# Mutating a minibinder against a MarR family regulator

The target was a MarR family transcriptional regulator from the Rhizobium/Agrobacterium group.

Target sequence: MQTYFDAKLKAEGLTMARARALHFLVQPRTWTQAELADELDIERPSAVRLIDGMEAAGLVKRVPVPWDRRANHLELTNQAKPLLEIIDQLAQAGQTVLLEGIDDHDLEITLTVLSKIAKNAASNTGGLT

Starting binder: GAREAVVEFAAEALENGPDRRSRRQALLILVGFLLIEDLLAEAERAESEEERERLREVARPIYEPVEWFFFAGPARVQRAFEALERRL

Backbone model:
């Protein structure tokens, strides 16, 4: 799969897999390899290879859990910060392109209406009634 | 299915998103998916290859900027968009 976003990431030395991992790892919580593999929906060996590559690139490190020597958590390094900024800038650019010329008021109404529609659809998908 | 995955993600993110940017991203994921899917479904019903390609050419510019957001969603949303991409 080759997309414009993949090409932009590749120019910065990133794959889509690494970009997704960085996105989750920056969240204010702890992550094990198993938890990250589950969130990325990849097999455990694939997650190990991804994390090994990111660790070798200096983007992430494995940190022992103080109360369980067998457990390691994943933490981003300072070297990940410039890449996170690039990912953020790409996301902002995409949003700007798609929302150009749309009044903020109309956008807020649309968000409210679509949120209600999505909520109604999710409730009925659950088989109620 | 792919549509359900996107709708479920969008519903949760629009309701519980931490800020305006996150909610706008969820909106764009939902709208982008539905527009592209509709254009591709219309292309599959088209009578000529010229008409099919014209419809795909309309869909591709929508897909490209939306792609920048769906990687931030769960894997099921990314797989839904990858399935659309294979049809483009």
């Amino acid at each position: 799969m080759q997309t414009y976003f993949d090409a932009k990431l590749k120019a910065e030395g990133l794959t889509m897999a690494r970009a997704r991992a960085l996105h989750f790892l920056v969240q204010p919580r702890t992550w094990t390899q198993a938890e990250l593999a589950d969130e990325l929906d990849i097999e455990r060996p694939s997650a190990v290879r991804l994390i090994d590559g990111m660790e070798a690139a200096g983007l992430v490190k494995r940190v022992p859990v103080p109360w369980d020597r067998r457990a390691n958590h994943l933490e981003l390094t300072n070297q990940a910060k410039p890449l996170l900024e690039i990912i953020d800038q790409l996301a902002q650019a995409g949003q700007t392109v798609l929302l150009e010329g749309i009044d903020d008021h109309d956008l807020e109404i649309t968000l409210t209406v679509l949120s209600k529609i999505a909520k109604n659809a999710a409730s009925n998908t659950g088989g109620l009634t | 299915g792919a549509r359900e995955a996107v709708v479920e993600f969008a519903a949760e993110a629009l309701e519980n998103g931490p800020d305006r940017r996150s909610r706008r991203q969820a909106l764009l994921i939902l709208v982008g998916f539905l527009l592209i899917e509709d254009l591709l479904a219309e292309a599959e019903r088209a009578e000529s290859e010229e008409e099919r390609e014209r419809l795909r050419e309309v869909a591709r510019p929508i897909y490209e900027p939306v792609e920048w957001f769906f990687f931030a969603g769960p894997a099921r949303v990314q797989r839904a968009f990858e399935a659309l991409e294979r049809r483009l």

All structures and effects on binding described here were computed from models of the complex, not measured.

## Trial 1: E64W

E64W, in binder helix 3, left predicted affinity about the same. Tryptophan kept the glutamate's contact with target Tyr4 and reached Val97, but the extra hydrophobic surface brought no net benefit. The starting sequence remained the working design.

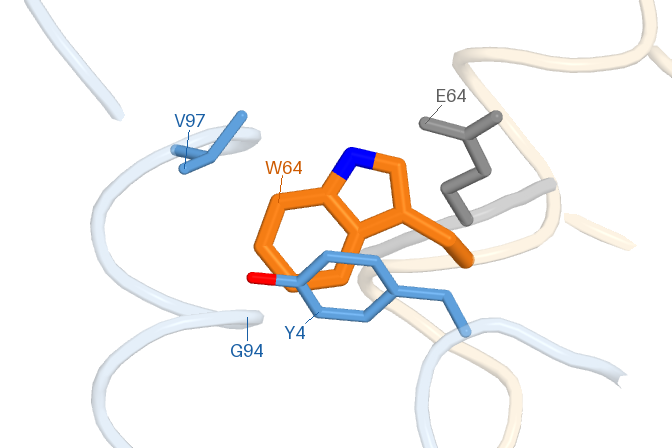
E64W with target Tyr4, Gly94 and Val97, showing the old side chain in gray, the new in orange and the target in blue. In every panel, a dashed line is a polar contact in that particular model; the description keeps to bonds found in a majority of the models.

## Trial 2: V66D

V66D was predicted to impair binding and was dropped. Val66, in helix 3, had only grazed target Leu98, yet the variant could not be placed reliably. A charge may be costly in these nonpolar surroundings, or aspartate may weaken the helix.

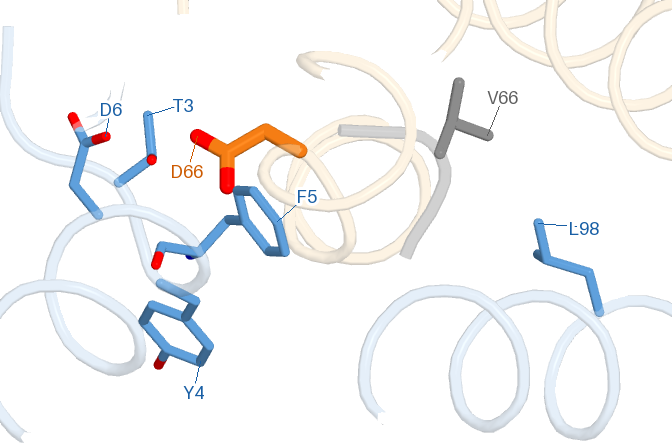
V66D overlaid on the earlier pose, near target Tyr4, Phe5 and Leu98.

## Trial 3: F71Y+Q78F

Predicted affinity rose with F71Y+Q78F, which became the working design. In the binder's loop, Tyr71 retained the backbone hydrogen bond to target Arg20 and contact with Met16, but lost Phe5 and Ile87. In helix 4, Phe78 gave up glutamine's hydrogen bond to target Arg20 and lay against that residue and Asp41. Aromatic rings pair well with arginine, although neither mutation was tested alone.

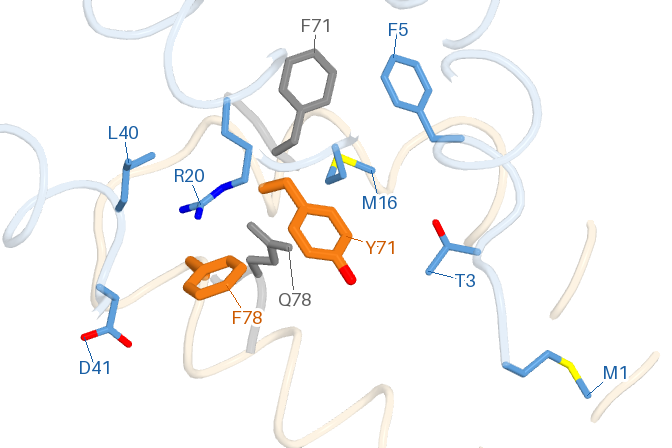
F71Y+Q78F with target Phe5, Met16, Arg20 and Asp41.

## Trial 4: A72S

A72S ranked level with the working design and was not kept. Serine reproduced the loop alanine's contact and backbone hydrogen bond with target His23, and its hydroxyl found no new partner.

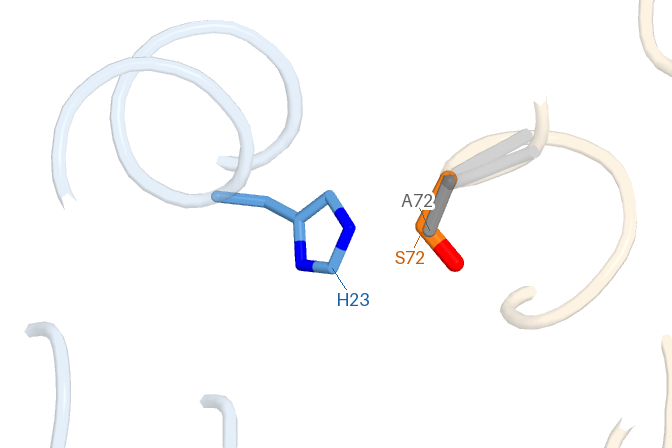
A72S beside target His23.

## Trial 5: F69K+P74I

With F69K+P74I, predicted affinity fell sharply and the pair was discarded. Binder Phe69 had rested against target Ala91 and Gln95, while Pro74 in the loop skimmed target Glu39. No dependable binding mode emerged; burying a lysine or losing the proline's rigidity could each be responsible.

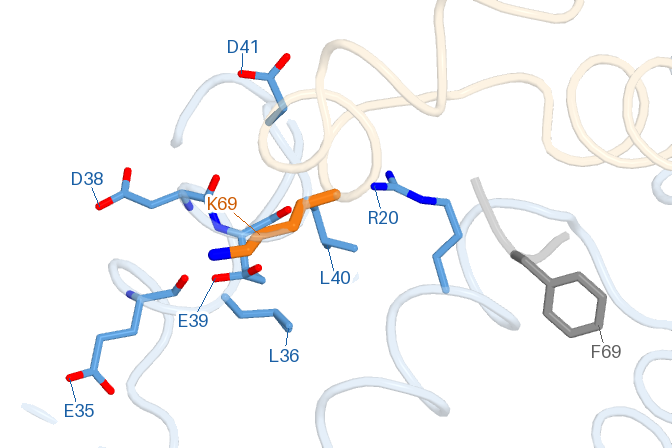
F69K overlaid on the earlier pose, with target Arg20, Glu39, Leu40 and Asp41.

## Trial 6: A72G

A72G ranked lower, so alanine stayed. Glycine preserved the backbone hydrogen bond to target His23 but lost the packing against it, and binder Trp68 shifted its contacts. Since serine was tolerated, a small side chain here probably helps seat the loop.

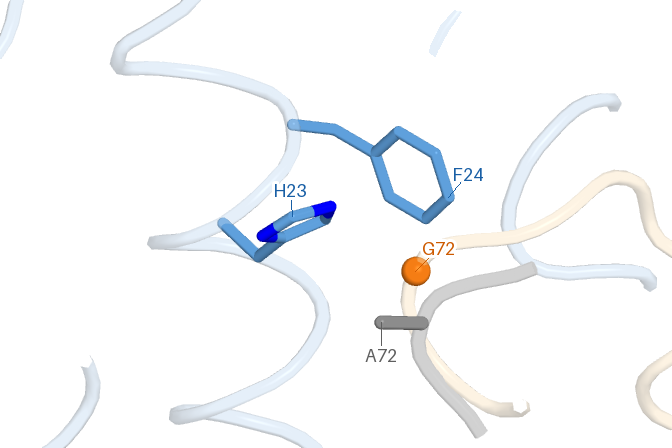
A72G near target His23 and Phe24.

## Trial 7: R79W

R79W, in helix 4, lowered predicted affinity and was set aside. Arginine's salt bridge to target Asp41 became a hydrogen bond, and binder Phe78 lost its contact with that aspartate. Either the missing charge or the bulky ring might have mattered.

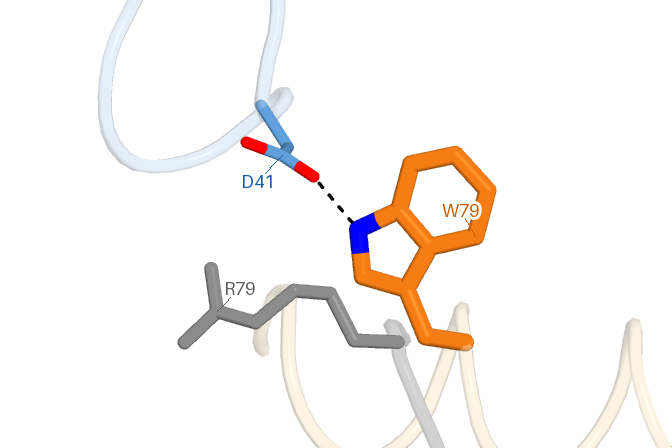
R79W beside target Asp41.

## Trial 8: L28I+R79Q

L28I+R79Q made little difference to the ranking and was not adopted. Ile28, in helix 2, touched target Gln95 and Leu98 as leucine had, while Gln79 replaced the salt bridge to target Asp41 with a hydrogen bond. The bridge therefore looked dispensable, suggesting that tryptophan's difficulty had been its shape.

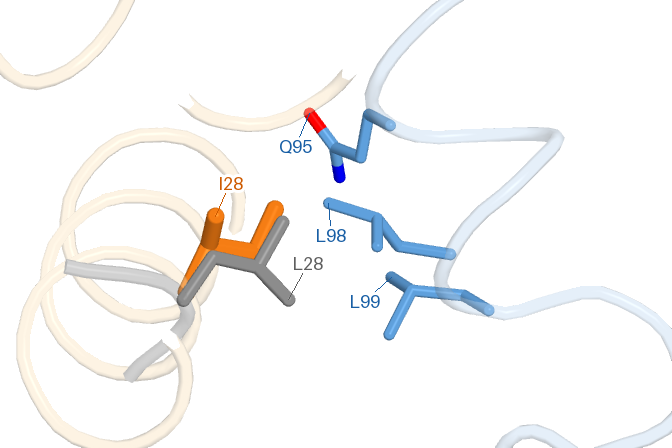
L28I with target Gln95, Leu98 and Leu99.

## Trial 9: R23N+L28E

The helix 2 pair R23N+L28E was predicted to impair binding and was rejected. Binder Arg23 had formed a salt bridge with target Glu108, and Leu28 had met target Gln95 and Leu98. The variant's placement was uncertain, but a carboxylate facing leucine is a plausible liability, as is the removed arginine.

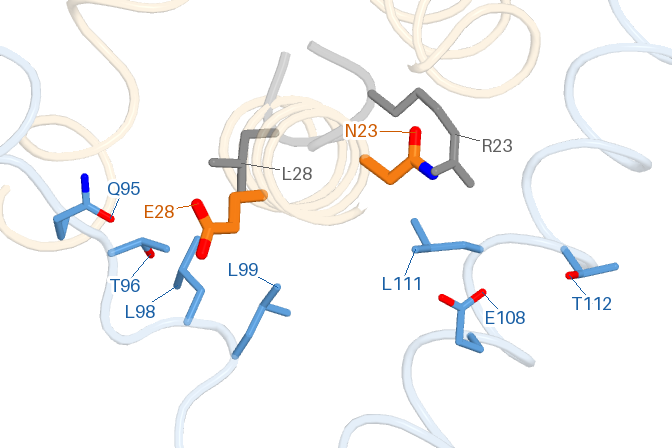
R23N+L28E with target Gln95, Leu98, Leu99 and Glu108.

## Trial 10: L28P+A72W

L28P+A72W ranked far lower and went no further. With no convincing pose, the explanation is inferred: proline could distort helix 2 where it met target Gln95 and Leu98, and tryptophan could overfill alanine's place against target His23.

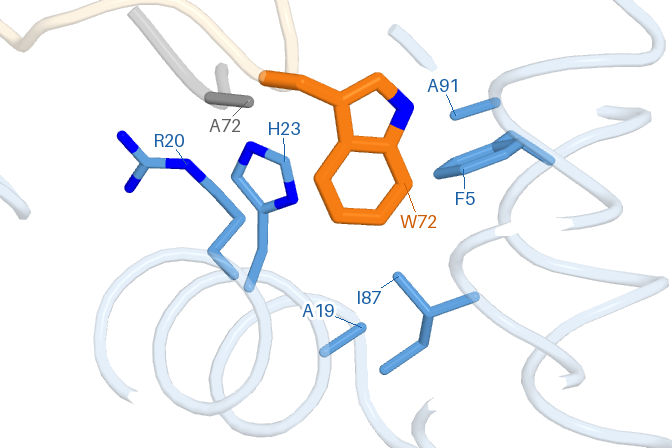
A72W with target Ala19, Arg20, His23 and Ile87.

## Trial 11: R24E

R24E was predicted to improve binding and was carried forward. This charge reversal in helix 2 traded a salt bridge to target Asp104 for a hydrogen bond to Gln95, keeping contact with Leu107 and exchanging Leu111 for Leu99. Binder Gln25 also bonded to target Gln95, and the binder's own Arg20 to the backbone of target Asp104. The new network apparently outweighed the lost ion pair.

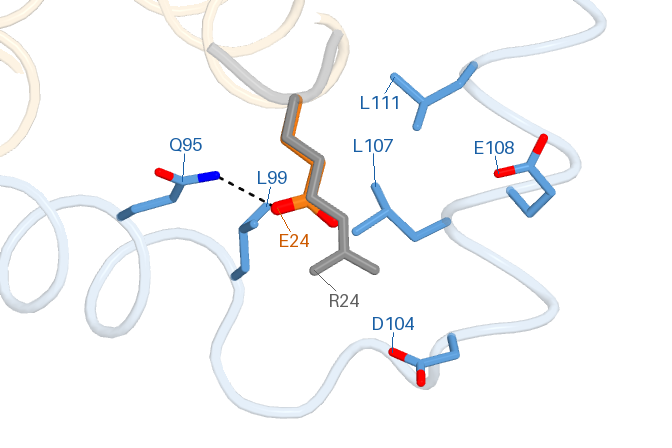
R24E with target Gln95, Leu99, Asp104 and Leu107.

## Trial 12: W68T

W68T raised predicted affinity and entered the working design. The helix 3 tryptophan had spread across target Phe5, Met16, Ala19, Arg20, His23, Ile87 and Ala91; threonine touched just Phe5, Leu90 and Ala91. The contacts alone do not explain the gain, though the large ring may have crowded the interface.

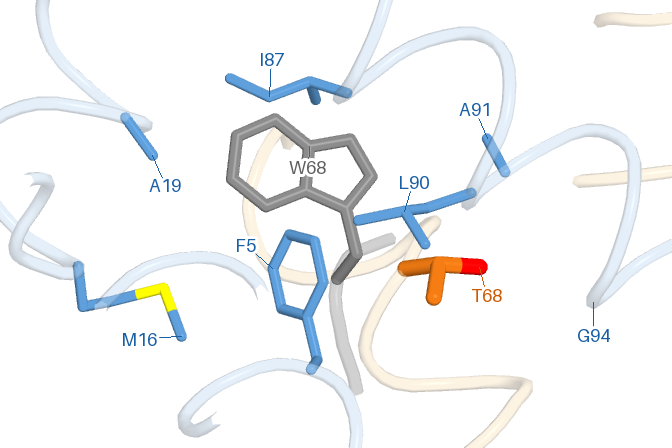
W68T with target Phe5, Met16, Leu90 and Ala91.

## Trial 13: G73V

The loop mutation G73V ranked higher and was kept. Valine made the same backbone hydrogen bond to target Arg20 and added no contact of its own. Elsewhere, binder Arg21, Pro65 and Phe70 gained target Gln92, Val97 and Met16, respectively, while other contacts lapsed. The benefit may have come from a stiffer loop.

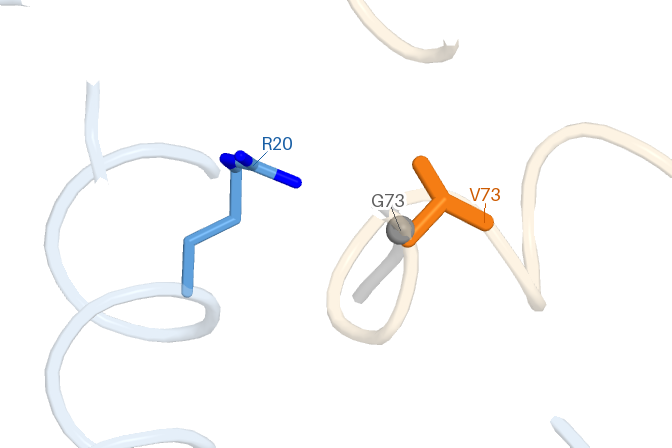
G73V beside target Arg20.

## Trial 14: L14I+F70L

Predicted affinity rose with L14I+F70L, and both were retained. In helix 1, Ile14 added target Leu111 to the existing Leu114 contact. At the end of helix 3, Leu70 lost phenylalanine's contact with target Met16 but held the backbone bond to target Arg20. A better fit against the leucines is plausible, but the credit cannot be divided.

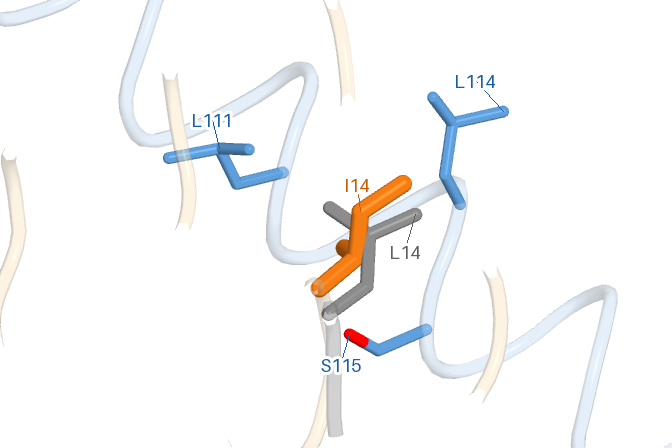
L14I with target Leu111, Leu114 and Ser115.

## Trial 15: T68I+R79K

T68I+R79K ranked lower and was left behind. Lys79 preserved arginine's interactions with target Asp41, and Ile68 reached target Ala91 as well as Phe5. However, binder Glu64 lost target Tyr4, and Pro65 lost target Gly94 and Val97. Isoleucine may have nudged helix 3 away, though lysine could also have contributed.

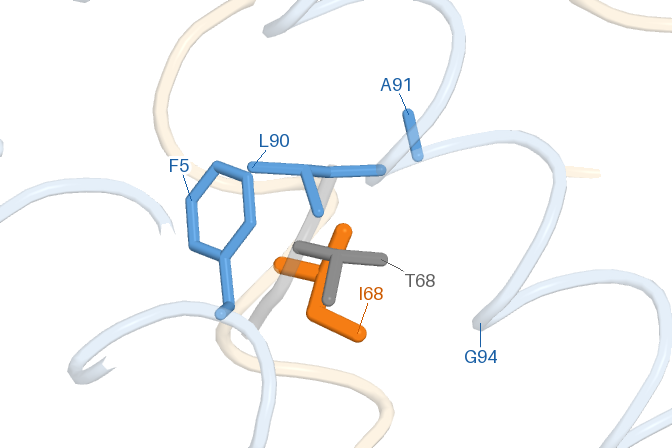
T68I with target Phe5, Leu90, Ala91 and Gly94.

## Trial 16: E15A+Y71P

Predicted affinity held steady with E15A+Y71P, leaving the working design unchanged. Ala15, in helix 1, lost the salt bridge to target Lys119 but touched both it and Ser115. Pro71 kept target Ala19, Arg20 and Ile87, exchanging His23 for Phe5 and Met16. Gains and losses may have cancelled.

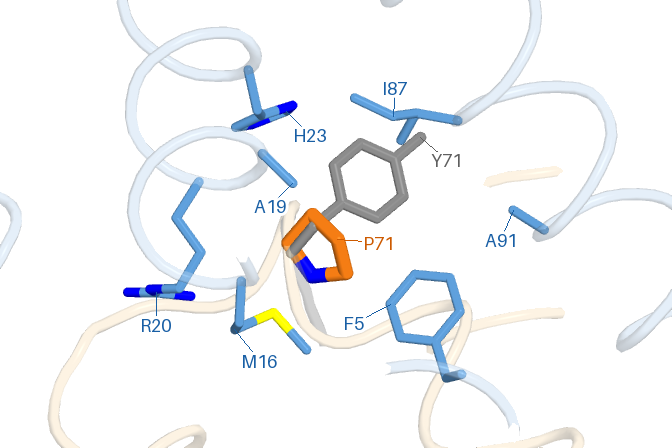
Y71P with target Phe5, Met16, Arg20, His23 and Ile87.

## Trial 17: E15I

E15I ranked about the same and was not taken up. Isoleucine replaced the salt bridge to target Lys119 with packing against Ser115, Ala118 and Lys119, again suggesting that this position did not need a charge.

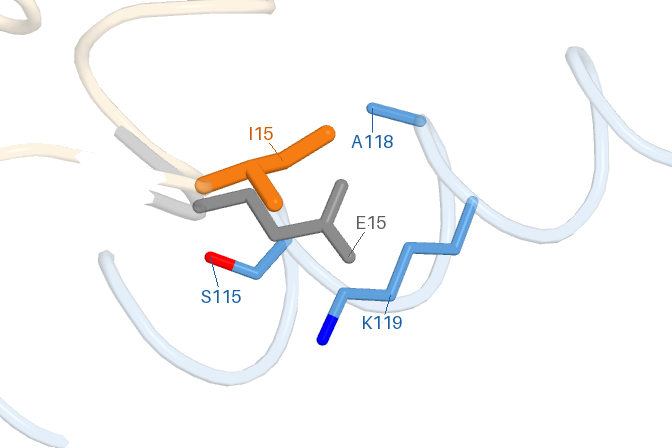
E15I with target Ser115, Ala118 and Lys119.

## The final design and what the predictions favor

The best design came from trial 14, carried L14I+R24E+W68T+F70L+F71Y+G73V+Q78F, and ranked far higher than the start, with a confidently modelled interface.

Final binder: GAREAVVEFAAEAIENGPDRRSREQALLILVGFLLIEDLLAEAERAESEEERERLREVARPIYEPVETFLYAVPARVFRAFEALERRL

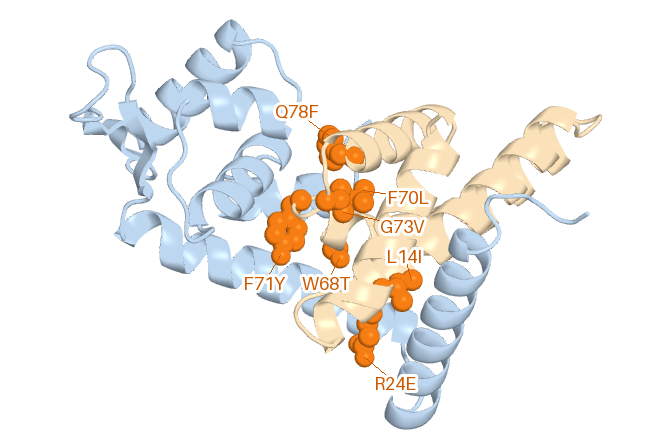
The final complex, with the target pale blue, the binder pale orange and side chains that differ from the start as orange spheres.

The predictions favored hydrophobic side chains along the target's leucine-rich helices. Binder Ile14 and Leu27 covered the region around target Leu111, while binder Leu28, Pro65 and Phe69 converged on target Leu98. Beside them, binder Glu24 and Gln25 hydrogen-bonded to target Gln95, and the helix 2 arginines paired with target Asp88 and Glu108.

Around target Arg20 and His23, the preferred arrangement combined backbone hydrogen bonds from binder Leu70 and Val73 with packing from Tyr71, Ala72 and Phe78. The models preferred threonine to tryptophan at binder position 68, alanine or serine to glycine at 72, and valine to glycine at 73. Salt bridges from positions 15 and 79 appeared replaceable.

The predictions argued against aspartate at binder position 66 and tryptophan at 79. On the less certain evidence of paired mutations, they also discouraged glutamate or proline at 28, lysine at 69 and a bulky ring at 72.